# Side-chain changes in a nanobody against YbcJ

The binder covered a patch of YbcJ, an S4-like ribosome-associated protein from Nocardioidaceae, made up of the end of a helix, nearby loops and the edge of a strand. This surface mixed charged side chains, small hydrophobic ones and exposed backbone.

Target sequence: MEIEIGEETIRLGQLLKFANLVADGAEAKTLIIDGAVRVDGEVETRRGRQVGIGSTVEIDLRQGRQELLVVHPGGRGRLLRPTLRDSRSDGHTEPAGDR

Starting nanobody: QVQLVESGGGLVQAGGSLRLSCAASGRTSDLALVGWFRQAQGKEREFVATIFWRSGRTYYTNSVKGRFTISRDDATNTVYLQMNSLKPEDTAIYYCAAMEYDDDGDLTDPSSYYYWGQGTQVTVSS

Modelled complex:
């Protein structure tokens, strides 16, 4: 499953919520700290791990393993600009950062 | 509070085996993972293996995969590290360590672990 993000990175816990794999941060934390989540093949226990474009995230759920590929919105095979929904006329708006 | 007590260290010939034990007692329901670190003389403490307390999942550093097996006896809250095909470079003090469920720590970083055992020496000679 490909997940589009508007920034260069996303926090792992937010990624799981954004992909609708969990209902909230507490469920995300449970999966992550129970060792159910791998980033680029390695188990990750930090909910705040920054996950970048091109990374693969694997999640072991009761219904089976899910695999996410993090990508730019609509821009596979071309240069992308980070936006919420579309390019602005100036093309250089940065979203409020997640640390 | 949680207490961790290691046992099972000793002297062994290269190619041999040892099994370490880590008995966890106290409020163990709050633990997220229990694992092993080791520290060779003159080196920093390094991650070896962990078992996730609730899920039973395991994770190993690359240098011990296929040789070491971590397991847990749920009835006694004892974690075992079966170490096979031991090499001189496995010589170290082995520490049992635990991370609580509410922490957001890196499983390989010793500073993310709140509870520590006293350590047990493993010496591998030829």
């Amino acid at each position: 499953m490909e997940i589009e993000i508007g920034e260069e990175t996303i926090r792992l816990g937010q990624l799981l919520k954004f992909a609708n794999l969990v209902a909230d941060g507490a469920e995300a934390k449970t999966l992550i700290i129970d060792g159910a989540v791998r980033v680029d093949g390695e188990v990750e226990t930090r909910r705040g791990r920054q996950v970048g474009i091109g990374s693969t995230v694997e999640i072991d759920l009761r219904q089976g393993r899910q695999e996410l590929l993090v990508v730019h919105p609509g821009g596979r095979g071309r240069l992308l600009r980070p936006t919420l929904r579309d390019s602005r006329s100036d093309g250089h708006t940065e979203p409020a950062g997640d640390r | 509070q949680v207490q961790l007590v290691e046992s099972g260290g000793g002297l062994v010939q290269a190619g041999g085996s040892l099994r370490l034990s880590c008995a966890a007692s106290g409020r163990t329901s709050d633990l997220a993972l229990v694992g092993w670190f080791r520290q060779a003389q003159g080196k920093e403490r390094e991650f070896v293996a962990t078992i996730f307390w609730r899920s039973g999942r395991t994770y190993y550093t690359n240098s011990v995969k296929g040789r070491f097996t971590i397991s847990r006896d749920d009835a006694t809250n004892t974690v075992y590290l079966q170490m096979n095909s031991l090499k001189p470079e496995d010589t170290a003090i082995y520490y049992c360590a635990a991370m609580e469920y509410d922490d957001d720590g890196d499983l390989t970083d010793p500073s993310s672990y709140y509870y520590w055992g006293q350590g047990t020496q493993v010496t591998v000679s030829s």

Residues are numbered sequentially along each chain, without an antibody numbering scheme. All structures and outcomes here were computed rather than measured, and real binding may differ.

At the start, the binder's CDR1 touched target I33 through A32. Its CDR2 lay across target I33 to A36 and reached E42, V43, T45 and D60, while CDR3 met target K29, T30, I33, V43 and T45 to R47. Each mutant was compared with the parent sequence, meaning the best design up to that point.

## Mutant 1: L107->Y

L107->Y made the binder bind far worse in the prediction. This CDR3 leucine had packed against target V43 and T45 while its backbone hydrogen-bonded to T45. The mutant could not be placed reliably, but a phenol ring may have been too bulky for this spot.

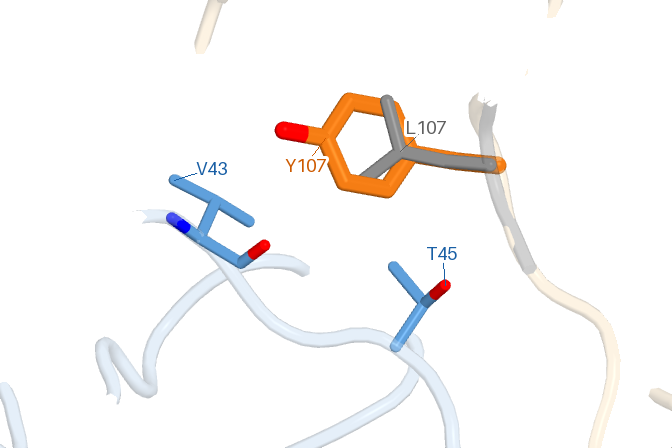
L107->Y overlaid on the parent pose near target V43 and T45, with the old side chain gray, the new one orange and target residues blue. Dashes in these pictures mark polar contacts in a single prediction; the description keeps to bonds found in a majority of the models.

## Mutant 2: Y101->L

After Y101->L, the binder likely bound about as before. The CDR3 tyrosine had hydrogen-bonded to target T30 and rested on I33. Leucine kept the I33 packing and made a backbone hydrogen bond to target K29, while binder R54 gained a salt bridge with target D34. These gains may have offset the lost T30 bond. The change was not kept.

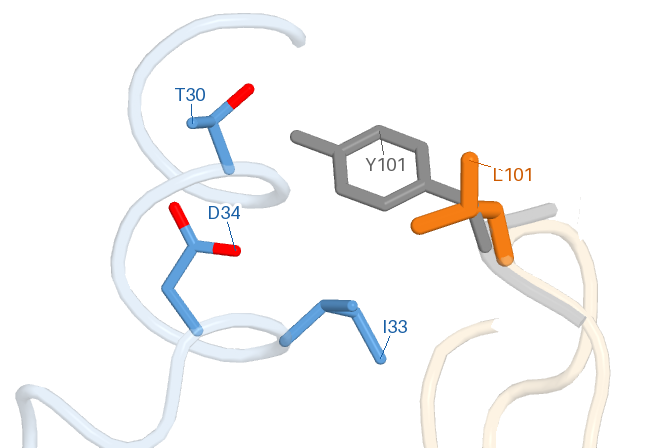
Y101->L beside target T30, I33 and D34.

## Mutant 3: R54->S and Y101->D

With R54->S and Y101->D, the predicted bond with the target was far weaker than in the parent sequence. Binder R54, in CDR2, had only grazed target D34, and no dependable pose emerged for the mutant. Removing a positive charge and adding a negative one near that aspartate was plausibly unfavorable, though the two effects could not be separated.

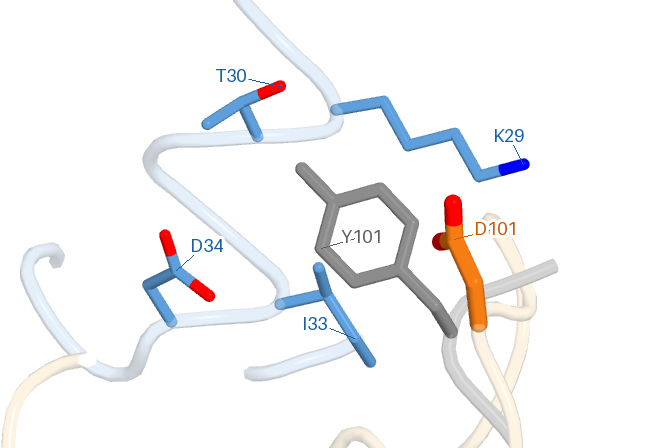
Y101->D overlaid on the parent pose near target K29, T30, I33 and D34.

## Mutant 4: Y101->L and L107->Y

Introducing Y101->L and L107->Y was predicted to lower binding sharply, and the binder's position became uncertain. Alone, the first change had been neutral and the second very costly. The loss therefore probably came from disturbing the fit of binder L107 against target V43 and T45.

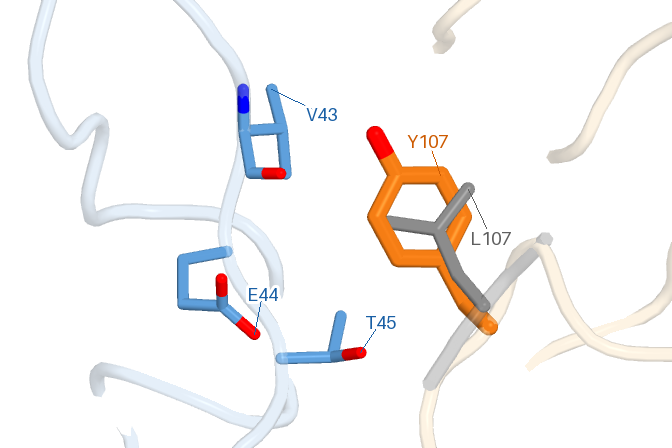
L107->Y overlaid on the parent pose near target V43, E44 and T45.

## Mutant 5: L107->N

L107->N left the binder's modelled hold far looser, with no trustworthy pose. Asparagine is close to leucine in size, but its polar amide is a poor partner for the methyl groups of target V43 and T45. Taken with the tyrosine result, this suggested that the site needed both modest size and nonpolar character.

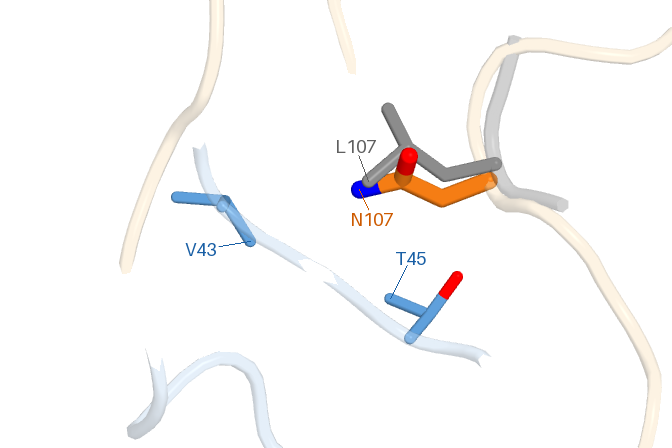
L107->N overlaid on the parent pose near target V43 and T45.

## Mutant 6: F52->Y and Y101->W

F52->Y and Y101->W in the binder greatly weakened predicted binding. F52, in CDR2, had sat centrally against target I33, D34, G35, V43 and T45. An added hydroxyl there, or a larger ring beside target T30 and I33, might have crowded the interface. Without a reliable pose or separate tests, the cause stayed open.

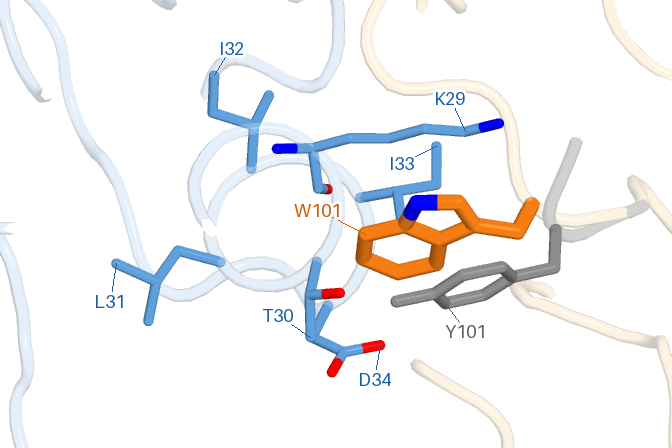
Y101->W overlaid on the parent pose beside target K29 through D34.

## Mutant 7: Y101->R

Y101->R made the binder bind better in the prediction. Arginine gave up the tyrosine's contacts with target T30 and I33 and formed a salt bridge with target D34. Its long, positively charged side chain apparently suited the acidic end of the helix, offering a charge pairing that tyrosine and leucine could not. This mutant became the parent sequence.

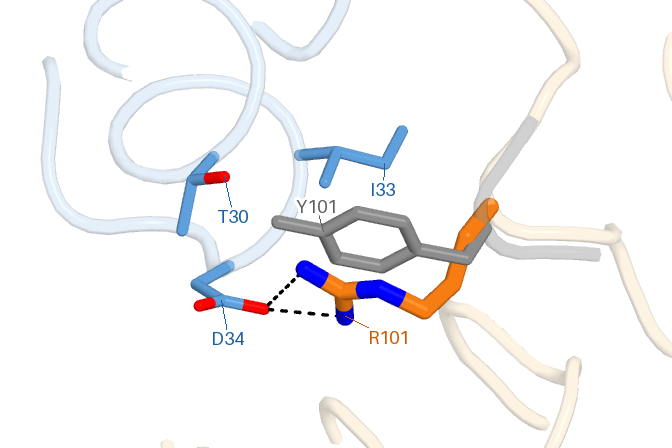
Y101->R beside target T30, I33 and D34.

## Mutant 8: F52->I and D102->M

After F52->I and D102->M, the binder likely bound far more loosely, and its placement was unresolved. Binder D102, in CDR3, had begun with a salt bridge to target K29 but only brushed it in this parent. Losing the broad ring at 52 thus seemed the likelier cause, although losing the charge could also have contributed.

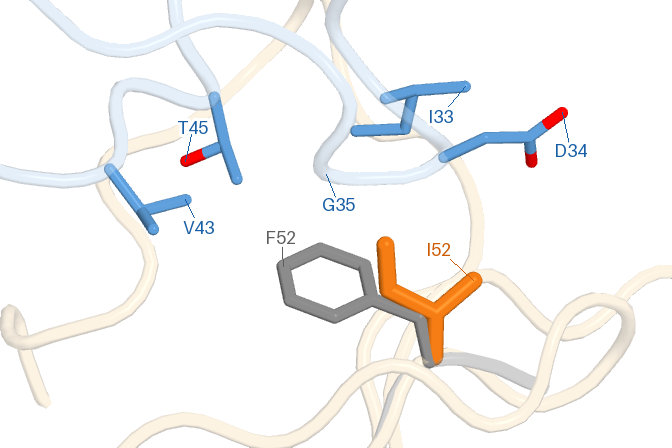
F52->I overlaid on the parent pose near target I33, D34, G35, V43 and T45.

## Mutant 9: D103->W

In the D103->W mutant, the computed bond with the target was about as strong as in the parent sequence. The CDR3 aspartate had skimmed target K29 and I33, and tryptophan only skimmed I33. A position so peripheral could apparently take a large ring without profiting from it. The parent sequence was retained.

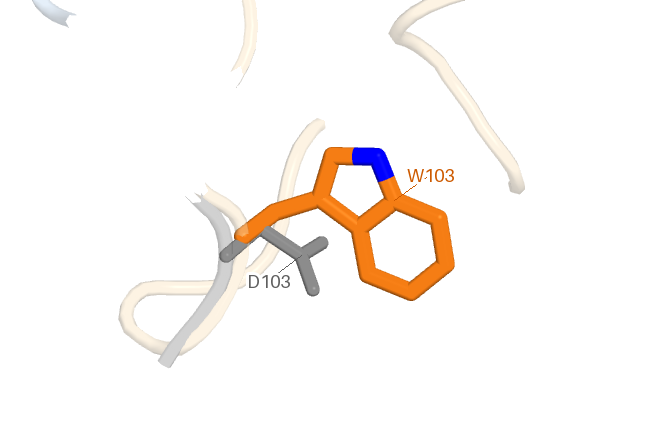
D103->W, with no target residue close enough to be drawn.

## Mutant 10: Y59->R and D102->Q

Introducing Y59->R and D102->Q was expected to lower binding steeply. Binder Y59, in CDR2, had hydrogen-bonded to target E42 and leaned on V43, while binder D102 lay lightly against target K29. No credible pose resulted. Arginine might seem a match for E42, but target R38 was also nearby and could have repelled it. Neither change was tested alone.

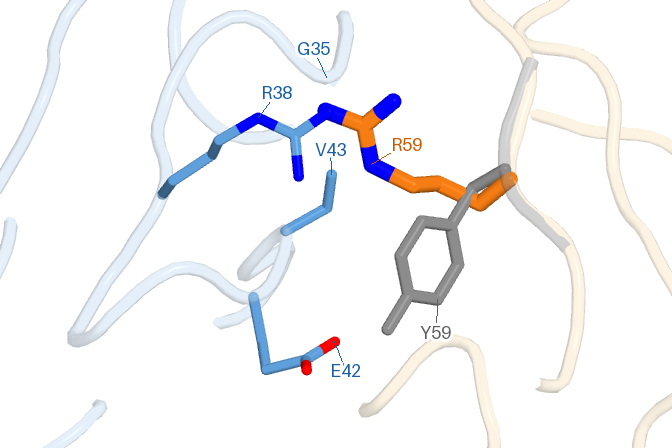
Y59->R overlaid on the parent pose near target G35, R38, E42 and V43.

## Mutant 11: G105->Y

G105->Y left the predicted hold far looser, with no settled pose. This CDR3 glycine had hydrogen-bonded through its backbone to target T45. Glycine allows a close approach and unusual backbone angles, and tyrosine probably interfered with one or both.

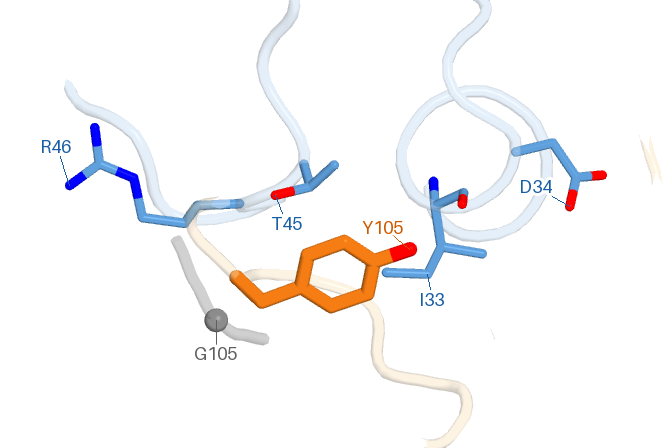
G105->Y overlaid on the parent pose near target I33, D34, T45 and R46.

## Mutant 12: D102->N and G105->A

D102->N and G105->A in the binder weakened modelled binding. Alanine kept the backbone bond to target T45, and asparagine drifted from target K29 to faint contact with I33 and T45. Binder D103 now packed on target K29 and formed a salt bridge and a backbone bond with R47. However, binder D104 lost its packing on target R46 and R47, as did binder D106 on R46. The new contacts apparently did not repay those losses.

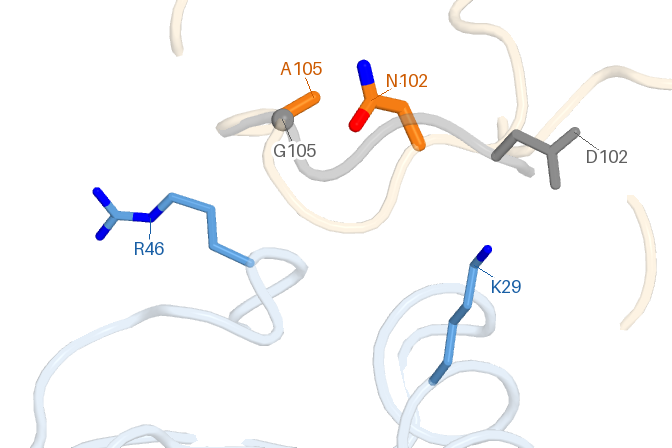
G105->A and D102->N with target K29 and R46.

## Mutant 13: Y59->V and D103->T

Y59->V and D103->T made the binder bind far better in the prediction. Valine kept the packing on target V43 but gave up the hydrogen bond to E42, and threonine only grazed target I33 and R47. Binder R57 moved its hydrogen bond from the backbone of target D34 to that of G35. These small shifts did not explain so large a gain, and neither change could be credited alone. Both entered the parent sequence.

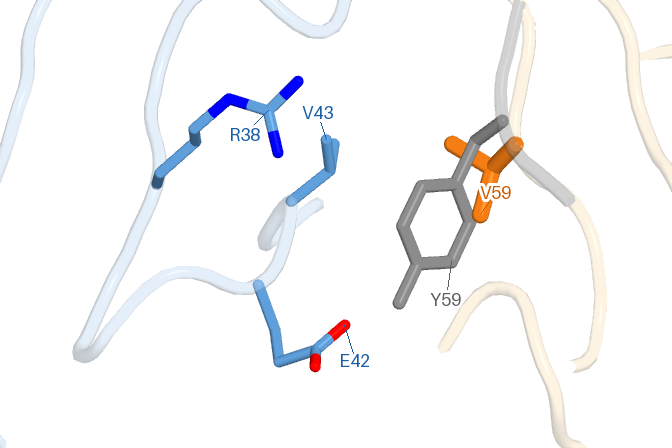
Y59->V beside target R38, E42 and V43.

## Mutant 14: F52->V

After F52->V, the binder likely bound far more loosely. Valine still touched target D34 and G35 but no longer reached I33, V43 or T45. Binder G105 lost its bond to target T45, binder D106 its packing on R46, and binder L107 its packing on V43. New contacts from binder R54 to target D34 and binder D104 to target R47 did not compensate. The ring had apparently helped seat CDR3 as well as covering its own patch.

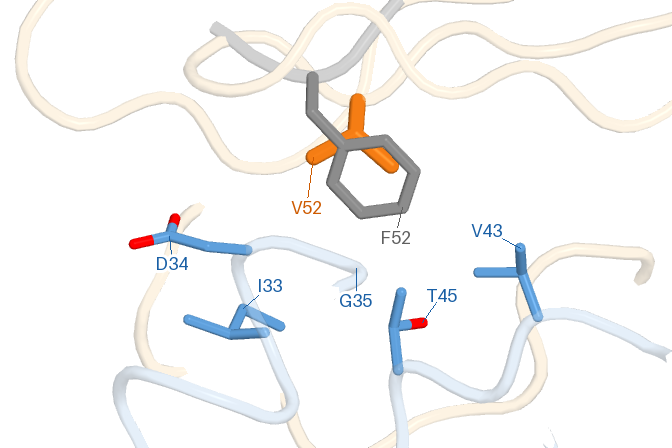
F52->V beside target I33, D34, G35, V43 and T45.

## Mutant 15: R57->H and D104->Y

With R57->H and D104->Y, the expected bond was far weaker than in the parent sequence, and the pose was uncertain. Binder R57, in CDR2, had hydrogen-bonded to target G35 and formed a salt bridge with D60. Binder D104, in CDR3, had packed on target R46 and R47 and bonded to the backbone of R47 and G48. Histidine is shorter and mostly neutral, and tyrosine lacks the carboxylate, so either could have undone a polar anchor.

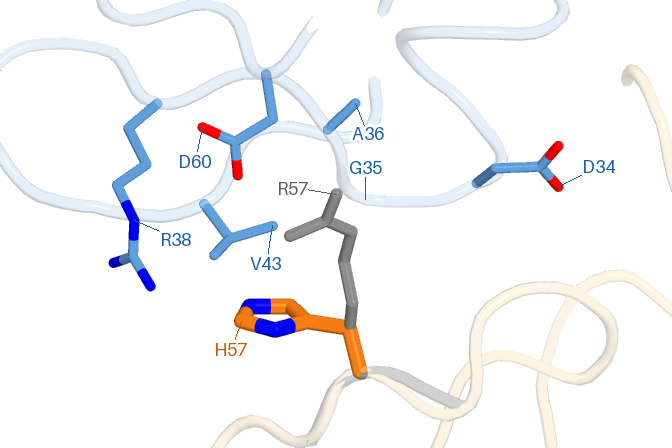
R57->H overlaid on the parent pose near target D34, G35, A36, R38, V43 and D60.

## Mutant 16: G105->Q and D106->W

Introducing G105->Q and D106->W was predicted to lower binding drastically, leaving no convincing pose. Binder G105 had bonded to target T45, and its neighbor D106 had lain against target R46. Added bulk at 105 fitted the earlier losses there, but removing an acid beside the arginine might also have mattered.

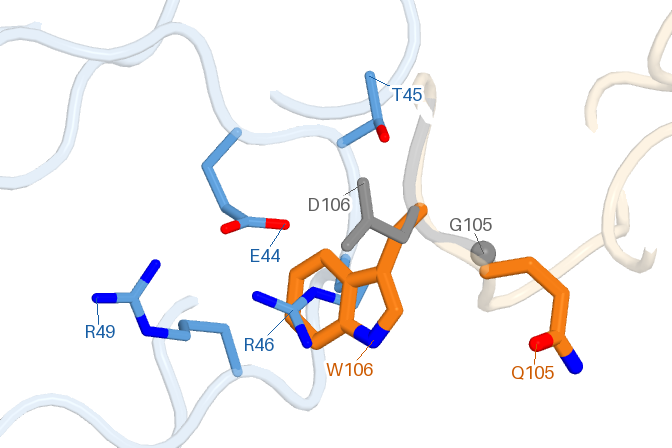
D106->W and G105->Q overlaid on the parent pose near target E44, T45, R46 and R49.

## Mutant 17: F52->N and D106->N

F52->N and D106->N left the computed hold far looser. Binder N52 hydrogen-bonded to the backbone of target I33 and D34 but packed only on D34, while binder N106 barely reached target T45 and R46. New hydrogen bonds seemed a poor substitute for the ring's broad contact, although the change at 106 may have shared in the loss.

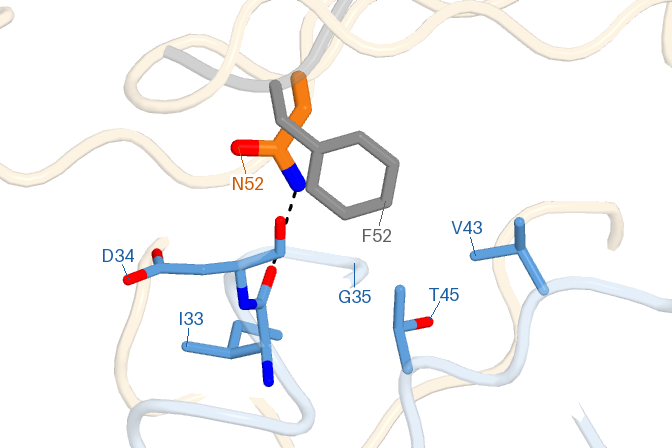
F52->N beside target I33, D34, G35, V43 and T45.

## The resulting design

The best design was mutant 13, carrying Y59->V, Y101->R and D103->T. It was predicted to bind far better than the starting nanobody, with a confidently modelled interface in which binder D102 again formed a salt bridge with target K29.

Final sequence: QVQLVESGGGLVQAGGSLRLSCAASGRTSDLALVGWFRQAQGKEREFVATIFWRSGRTVYTNSVKGRFTISRDDATNTVYLQMNSLKPEDTAIYYCAAMERDTDGDLTDPSSYYYWGQGTQVTVSS

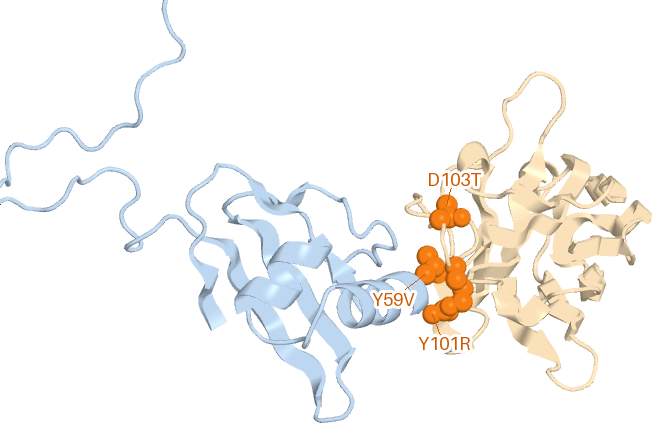
The final complex, with the target pale blue, the binder pale orange and side chains that differ from the start shown as orange spheres.

## What this target wanted from a binder

The predictions favored a nonpolar center over target I33, V43 and T45, supplied by phenylalanine at binder 52 and leucine at 107, with glycine at 105 bonding to T45. Around it they favored complementary charges: binder R101 against target D34, binder R57 against target D60, and binder aspartates at 102, 104 and 106 facing target K29, R46 and R47. Of these, only R101 was tested alone. Valine at binder 59 and threonine at 103 were favored as a pair, and 103 also tolerated tryptophan.

The changes to avoid, by these predictions, were shrinking the ring at binder 52, placing a bulky or polar residue at 107, and adding a large side chain at 105. Replacing the charged residues at 57, 102, 104 or 106 also looked risky, although that evidence came only from paired changes.